An acidic helical surface poses a chemical problem for a binder: its carboxylates are costly to bury without partners, yet the nonpolar side chains between them are what offer a hydrophobic grip. The target here, a DUF2203 family protein from a Planctomycetota bacterium, presented such a surface on two helices and their connecting loop. The binder was a nanobody (VHH), numbered sequentially along its chain. All structures and binding effects were computed, not measured.

Target sequence: METRYNLAEATRLLPLLRAISAEIEDRRRERRELTKTLDELNSSNTPEGLGDCIADAEAELFRNREATNQALAEFEHLGLSVLRSSPLTIHIPGRTQRGPLVFCWQAGEDGISHGHMLGEEDDPRRPLRVVPAADKDAAA

Starting nanobody: DVQLQESGGGLVQAGGSLRLSCAASGSISSFSLMGWWRQAPGKEREFVARIMSTGSTKLADSVKGRFTISIDSAENTLALQMNRLKPEDTAVYYCFALRGDEYWGQGTQVTVSS

Here is the predicted structure of the unmutated complex.
Amino acid sequence: METRYNLAEATRLLPLLRAISAEIEDRRRERRELTKTLDELNSSNTPEGLGDCIADAEAELFRNREATNQALAEFEHLGLSVLRSSPLTIHIPGRTQRGPLVFCWQAGEDGISHGHMLGEEDDPRRPLRVVPAADKDAAA
Amino acid sequence: DVQLQESGGGLVQAGGSLRLSCAASGSISSFSLMGWWRQAPGKEREFVARIMSTGSTKLADSVKGRFTISIDSAENTLALQMNRLKPEDTAVYYCFALRGDEYWGQGTQVTVSS
């Protein structure tokens, strides 16, 4: 199935996952800075020439939201899903010779080393060596 | 308690260049916005340029293409590079910073002779 990755395929995604994750983290920092600037401008007696800064910051926040959504959509186009945004945690639909599973990658990790069984409650991050196969009929 | 100190002003002939600097107490990255305003004799203080902590810049229409605003993180200063100066650029130039409150420097004189 094109929507399921073996470990080697998932590992080959890592450079792209890191790039998308870095973009999202940059956009979060930018959003925090813009929000702080807006709060300060809205609570101060703005000198002449700063009236446009509120509109500029709002426009930058809008572009920030669009860029963040585009970055998140890249995961979706790869068939991946975002489990958590902080820390950024990505589910990769996976397969092994023992059956299908979910690989779980968290931003900053050097490799694909965690996952869990299909349908497992609370989406635990188990070391892959201890993840049971969910179904014996996967591509063995 | 923010202190801003401008430097780099002076006398220059029309067509010349000057670089203004503003040193800030504490880390310059802590300000949400910094900028430059100027006041010519007999006129109200007017906007020249500003830079936001995101790196976003804006310049007044009268100085676009001639002035550049930047932050030098290594020197912990705000800079205004002024090129192709005109007599109408003659003014006292004030550094401005926003961090909760508004802070102004003492100003530096720029005089452009014809």

In the starting model, the binder's CDR2 faced target D56, A57 and E60, while CDR1 lay against target T37, E40, L50 and C53. CDR3 and framework aromatics covered the stretch from target E40 through the loop around P47. Each variant was built on and compared with the current lead, initially this design.

The CDR2 replacements S53Q and S56N were predicted to be neutral. Q53 rested against target E33, which the serine had only grazed, and N56 preserved the hydrogen bond to target E60. An amide could apparently stand in for the hydroxyl, but the pair was not kept.

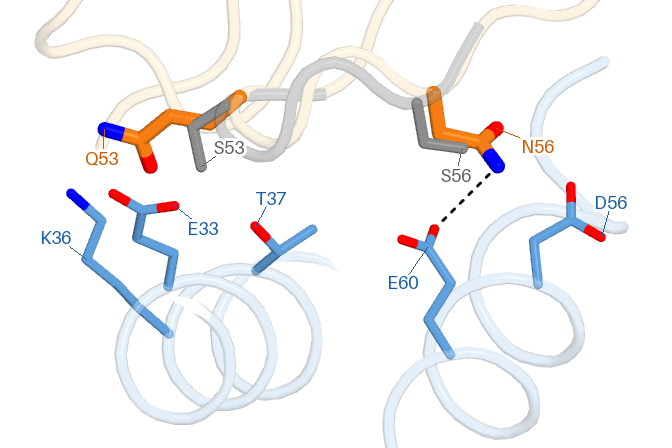
S56N and S53Q near target E33, T37 and E60, with old side chains in gray, new ones in orange and target residues in blue. Only one of the repeated predictions is pictured each time, with dashes for its possible hydrogen bonds; the text counts only contacts that most of the models share.

With L33S in CDR1 and R99S in CDR3, predicted affinity fell. Binder L33 had lain against target L50 and C53, whereas R99 hardly reached target E40. The variant could not be placed reliably. A hydroxyl beside a nonpolar patch, or the loss of positive charge, may have been responsible.

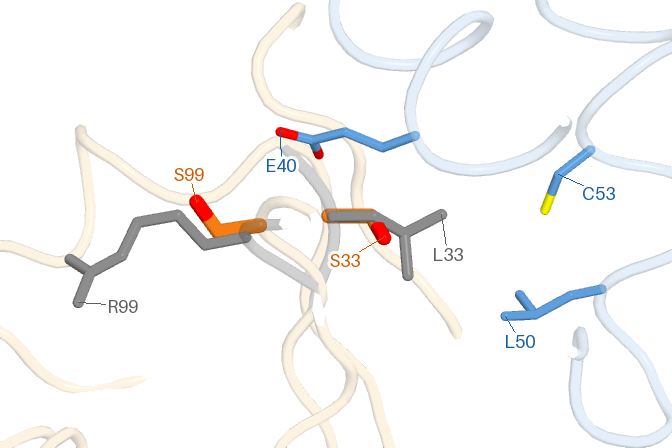
L33S and R99S, overlaid on the earlier design's pose, near target E40, L50 and C53.

Combining L33I with T54G left predicted binding about the same. I33 retained target C53 and exchanged L50 for T37 and L41. G54 in CDR2 gave up the threonine's contact with target L34 and its hydrogen bond to E60, and binder S56 also lost its bond to E60. Those bonds seemed dispensable, unless the isoleucine compensated.

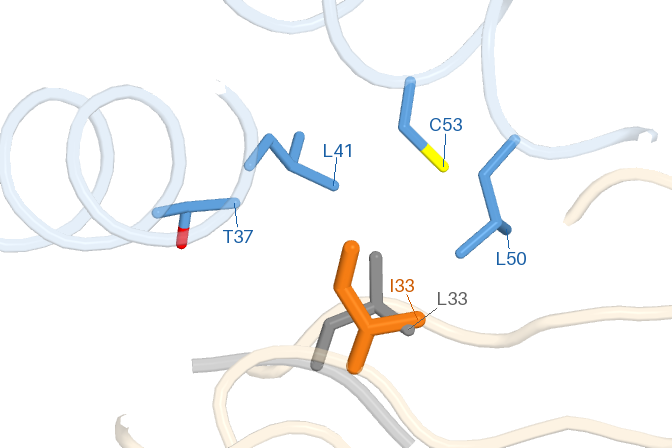
L33I among target T37, L41, L50 and C53.

S32R in CDR1 with F96I in CDR3 was predicted to be deleterious. Binder S32 had sat against target T37 and hydrogen-bonded to E40, while F96 covered target P47 and L50. No dependable model of the complex emerged. Arginine might suit the surrounding acids in charge yet be too long for the serine's place, although its effect could not be separated from that of F96I.

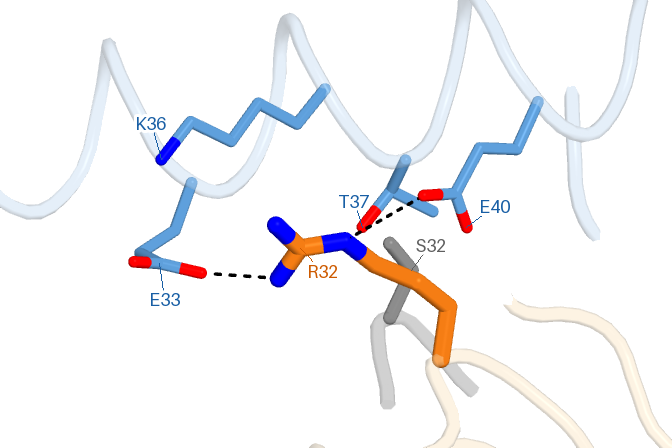
S32R beside target E33, K36, T37 and E40.

L33A and the CDR3 replacement E102S brought no appreciable predicted change. A33 made no lasting contact, and S102 lost the glutamate's hydrogen bond to target S44, merely skimming N45 and T46. CDR2 gained contacts at target D52 and C53 but lost others at L34 and E60. The bulk of binder L33 was thus not essential in this combination, and the lead stayed unchanged.

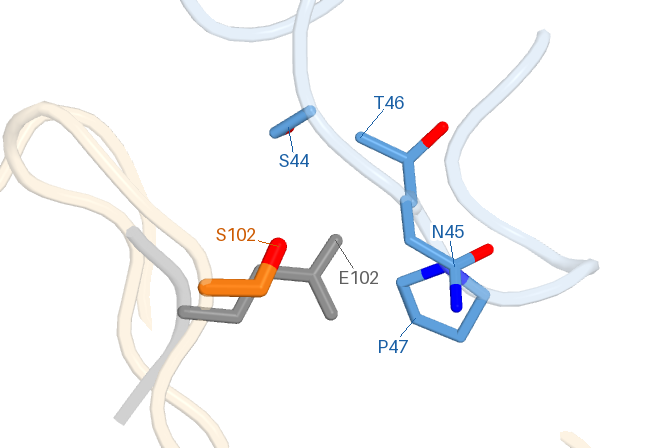
E102S beside target S44, N45, T46 and P47.

The variant carrying K58R in CDR2 and L98T in CDR3 was predicted to bind worse. Binder K58 had formed salt bridges with target D52 and D56, and L98 had leaned on target E40 and L41. The new binding geometry was uncertain. Since arginine preserved the charge, the shorter, more polar threonine was a plausible cause, though not a demonstrated one.

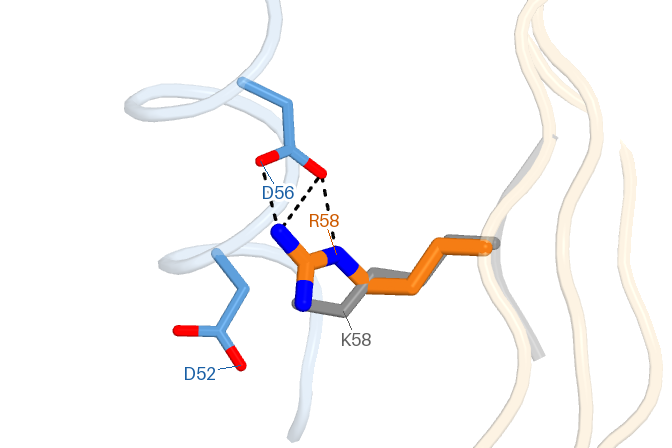
K58R near target D52 and D56.

S32Q with S56E gave a predicted loss. The binder serines had hydrogen-bonded to target E40 and E60, respectively, and the variant found no well-defined position. E56 would have brought one carboxylate toward another, and glutamine, like arginine before it, may have been too large at position 32.

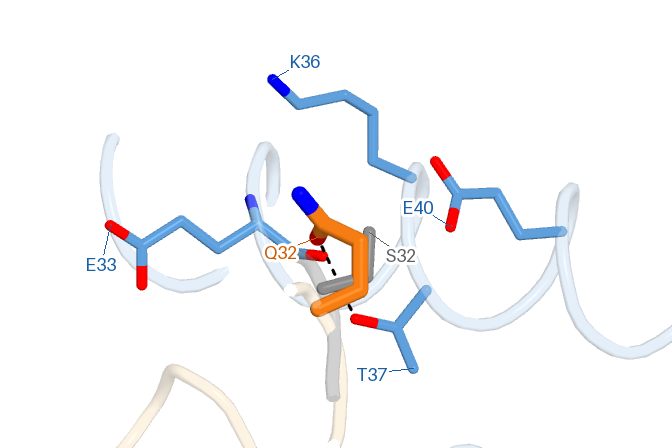
S32Q near target E33, K36, T37 and E40.

Predicted affinity dropped with M52K and S53H, both in CDR2. Binder M52 had touched target A57, while S53 lay at the fringe of target E33 and T37. The modelled arrangement was unreliable, but a charged amine would plausibly be a poor substitute for methionine against alanine, even with acids nearby.

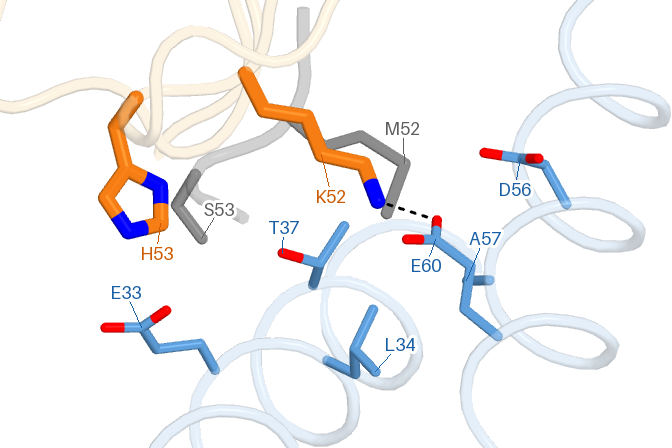
M52K and S53H near target E33, T37, D56, A57 and E60.

The CDR3 pair R99T and E102G produced a large predicted gain and became the current lead. T99, like the arginine, only brushed target E40. G102 relinquished the glutamate's contacts with target S44 and N45, while binder S32 gained a hydrogen bond to target T37. These contacts did not explain so large an effect. Removing an acid near an acidic target may have helped, but the neutral variant containing E102S had done that too, so altered loop conformation was another possibility.

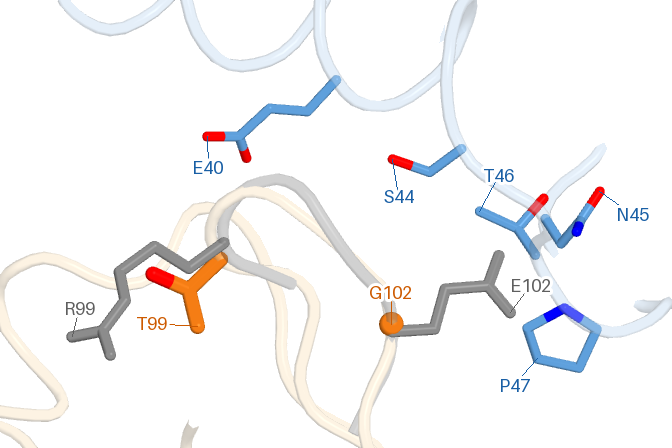
E102G and R99T near target E40, S44, N45 and P47.

F96Y with G100R, also in CDR3, was predicted to weaken binding. Y96 met target P47 as the phenylalanine had. The backbone of binder G100 had hydrogen-bonded to target E40 and S44, whereas R100 lost those bonds and scarcely reached E40. Glycine probably allowed a close backbone approach that arginine could not.

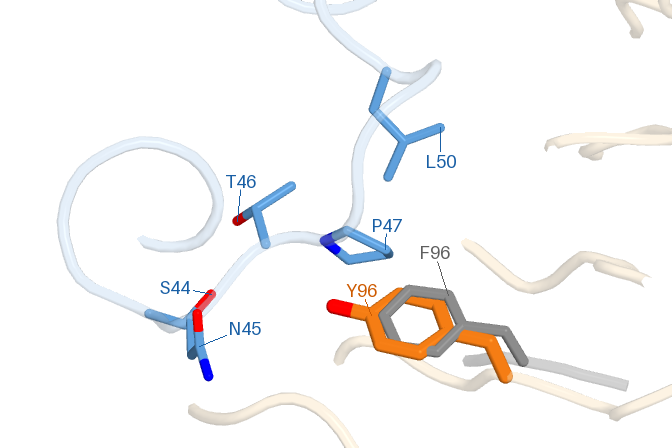
F96Y beside target T46, P47 and L50.

S53N and L98P together were predicted to bind worse. N53 lost the serine's marginal contact with target T37, and P98 kept target L41 but not E40. Binder L33 picked up target L41, while the G100 backbone exchanged its bond to target E40 for one to S43. Proline's constrained backbone may have shifted CDR3 away from E40.

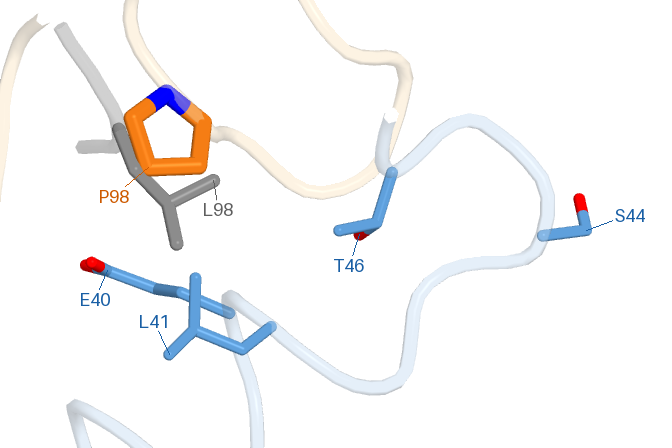
L98P near target E40, L41, S44 and T46.

Predicted affinity rose with T54I and F96V, and both were carried forward. Where the threonine had touched only target L34, I54 also reached E30, E33 and E60, presumably exploiting the glutamates' aliphatic stems. V96 lost the phenylalanine's contact with target P47. Elsewhere, binder K58 gained a salt bridge to target D56, while CDR1 lost contacts with target K36, T37 and L50. Broader CDR2 packing was a likely explanation, although neither replacement was tested alone.

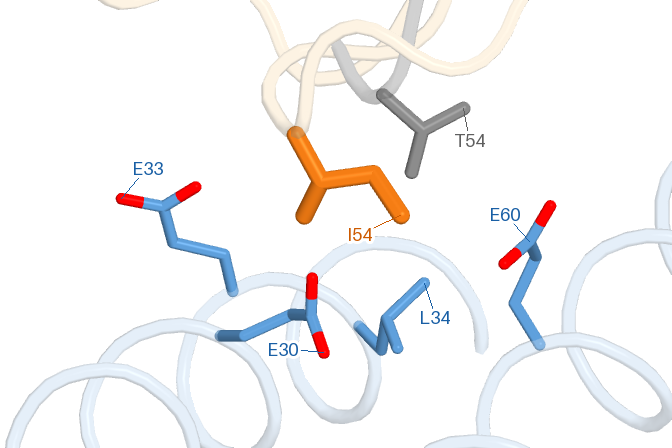
T54I among target E30, E33, L34 and E60.

V96K with L98R was predicted to be strongly deleterious. Binder V96 had made no persistent contact, but L98 had rested on target E40 and L41. The variant could not be positioned with confidence. Both charges would have faced the largely nonpolar region around target L41, P47 and L50, where desolvation could outweigh attraction to nearby acids.

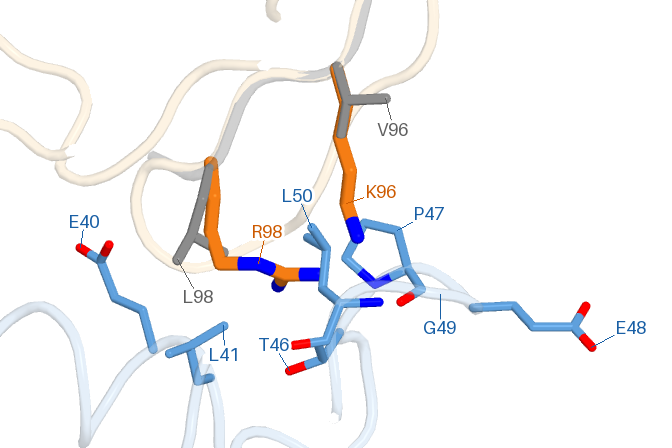
L98R and V96K, overlaid on the earlier design's pose, near target E40, L41, P47 and L50.

In CDR2, R50K and K58H were predicted to be neutral and were not adopted. K50 reproduced the arginine's contact with target C53 and its salt bridge to D56. H58 stayed against target D56 but traded the lysine's salt bridge for a hydrogen bond to E60. A single cationic partner for D56 appeared sufficient in this setting.

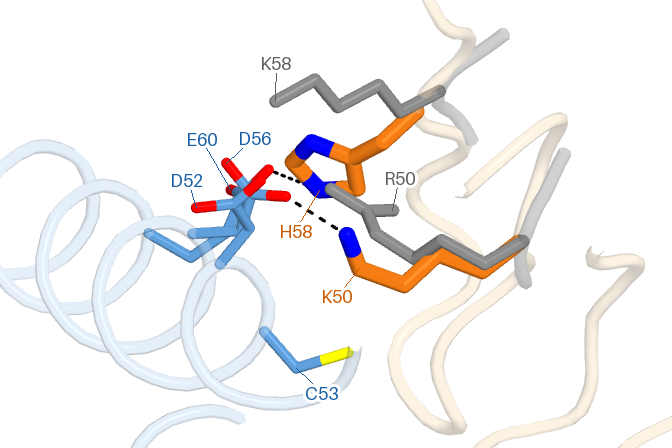
R50K and K58H near target D52, C53, D56 and E60.

M34V in CDR1 with M52F in CDR2 was predicted to be beneficial and became the current lead. Neither residue at binder position 34 made steady contact with the target. F52 extended the methionine's contacts with target D56 and A57 to T37, C53 and E60, and framework W37 gained target C53. The ring, spanning both helices, was the likelier contributor, though an indirect effect of V34 remained possible.

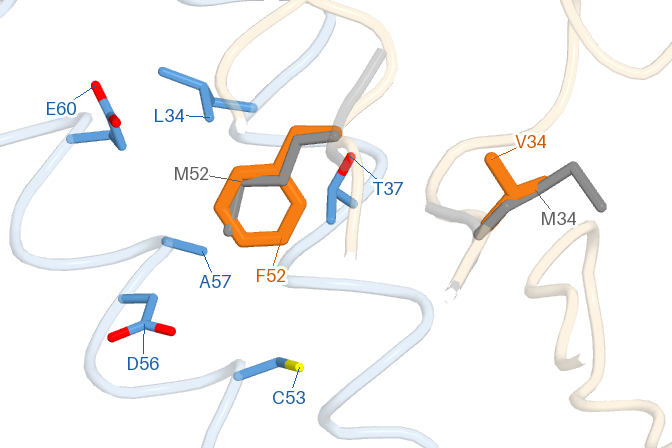
M52F and M34V, shown with target T37, C53, D56, A57 and E60.

With F52G and the CDR3 replacement D101G, predicted affinity fell sharply. The pair removed the ring lying across the helices and an aspartate that had touched target N45, and no trustworthy complex was obtained. Loss of the broad aromatic contact probably mattered most, but the added glycines could also have loosened the loops.

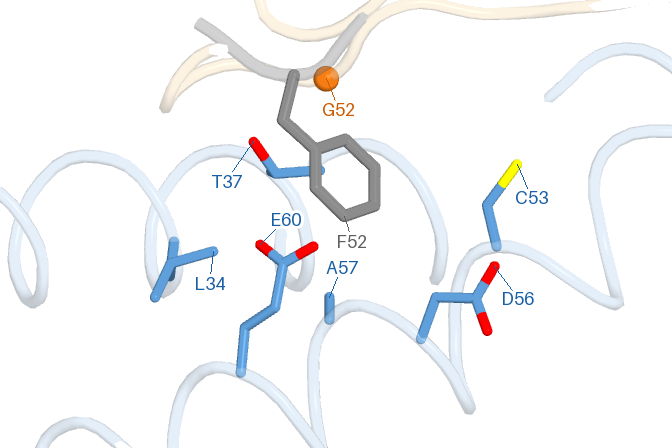
F52G near target T37, C53, D56, A57 and E60.

L98S with G102L resulted in a predicted loss. S98 hydrogen-bonded to target E40 but abandoned the leucine's packing against E40 and L41. L102 reached target T46 and L50, where glycine had only skirted P47, and binder V96 lost a contact with target L50 present in the current lead. The new interactions apparently did not make up for those surrendered.

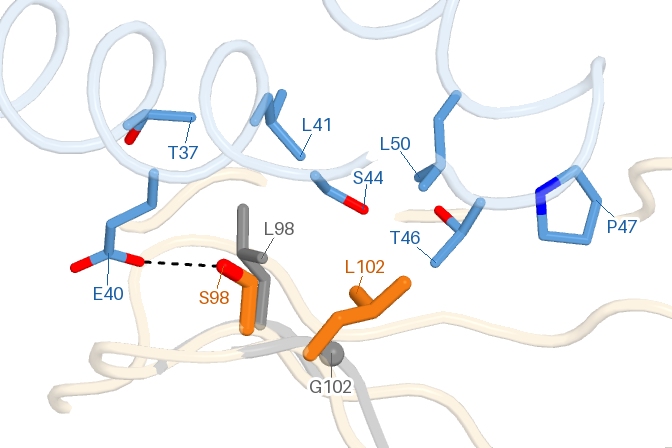
L98S and G102L near target E40, L41, T46 and L50.

The best design overall therefore carried M34V, M52F, T54I, F96V, R99T and E102G. It was predicted to bind far better than the starting nanobody, with moderate confidence in the modelled interface.

Final nanobody: DVQLQESGGGLVQAGGSLRLSCAASGSISSFSLVGWWRQAPGKEREFVARIFSIGSTKLADSVKGRFTISIDSAENTLALQMNRLKPEDTAVYYCVALTGDGYWGQGTQVTVSS

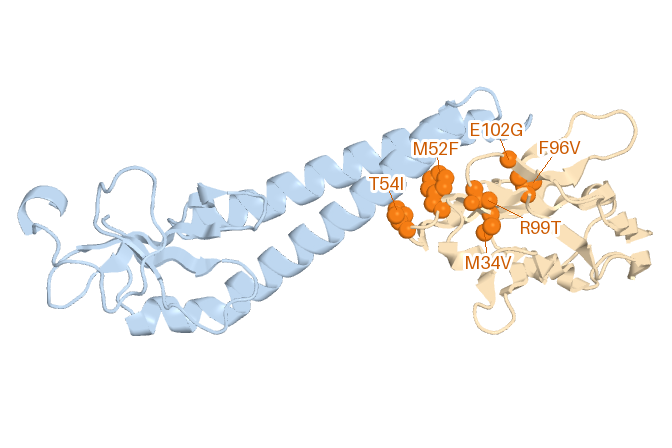
The final complex, with the target in pale blue, the binder in pale orange and side chains that differ from the start as orange spheres.

Although replacements were only tested in pairs, the predictions favored nonpolar bulk against the helices: an aromatic ring at binder position 52 over target T37, C53 and A57, isoleucine at 54 against target L34, and leucine at 98 against target E40 and L41. Framework W37 and W104, never varied, covered target L50 and P47, respectively, with valine sufficient at binder position 96. The target's acids were suited by a cation at binder position 50 for D56, supported by K58, a small serine at 32 for E40, and a neutral hydrogen-bond donor at 56 for E60. In CDR3, the predictions favored glycine at 100, whose backbone bonded to target E40, and T99 together with G102. They disfavored variants with long side chains at binder position 32, an acid at 56, lysine or glycine at 52, polar residues or proline at 98, or positive charges directed at the target's nonpolar patch.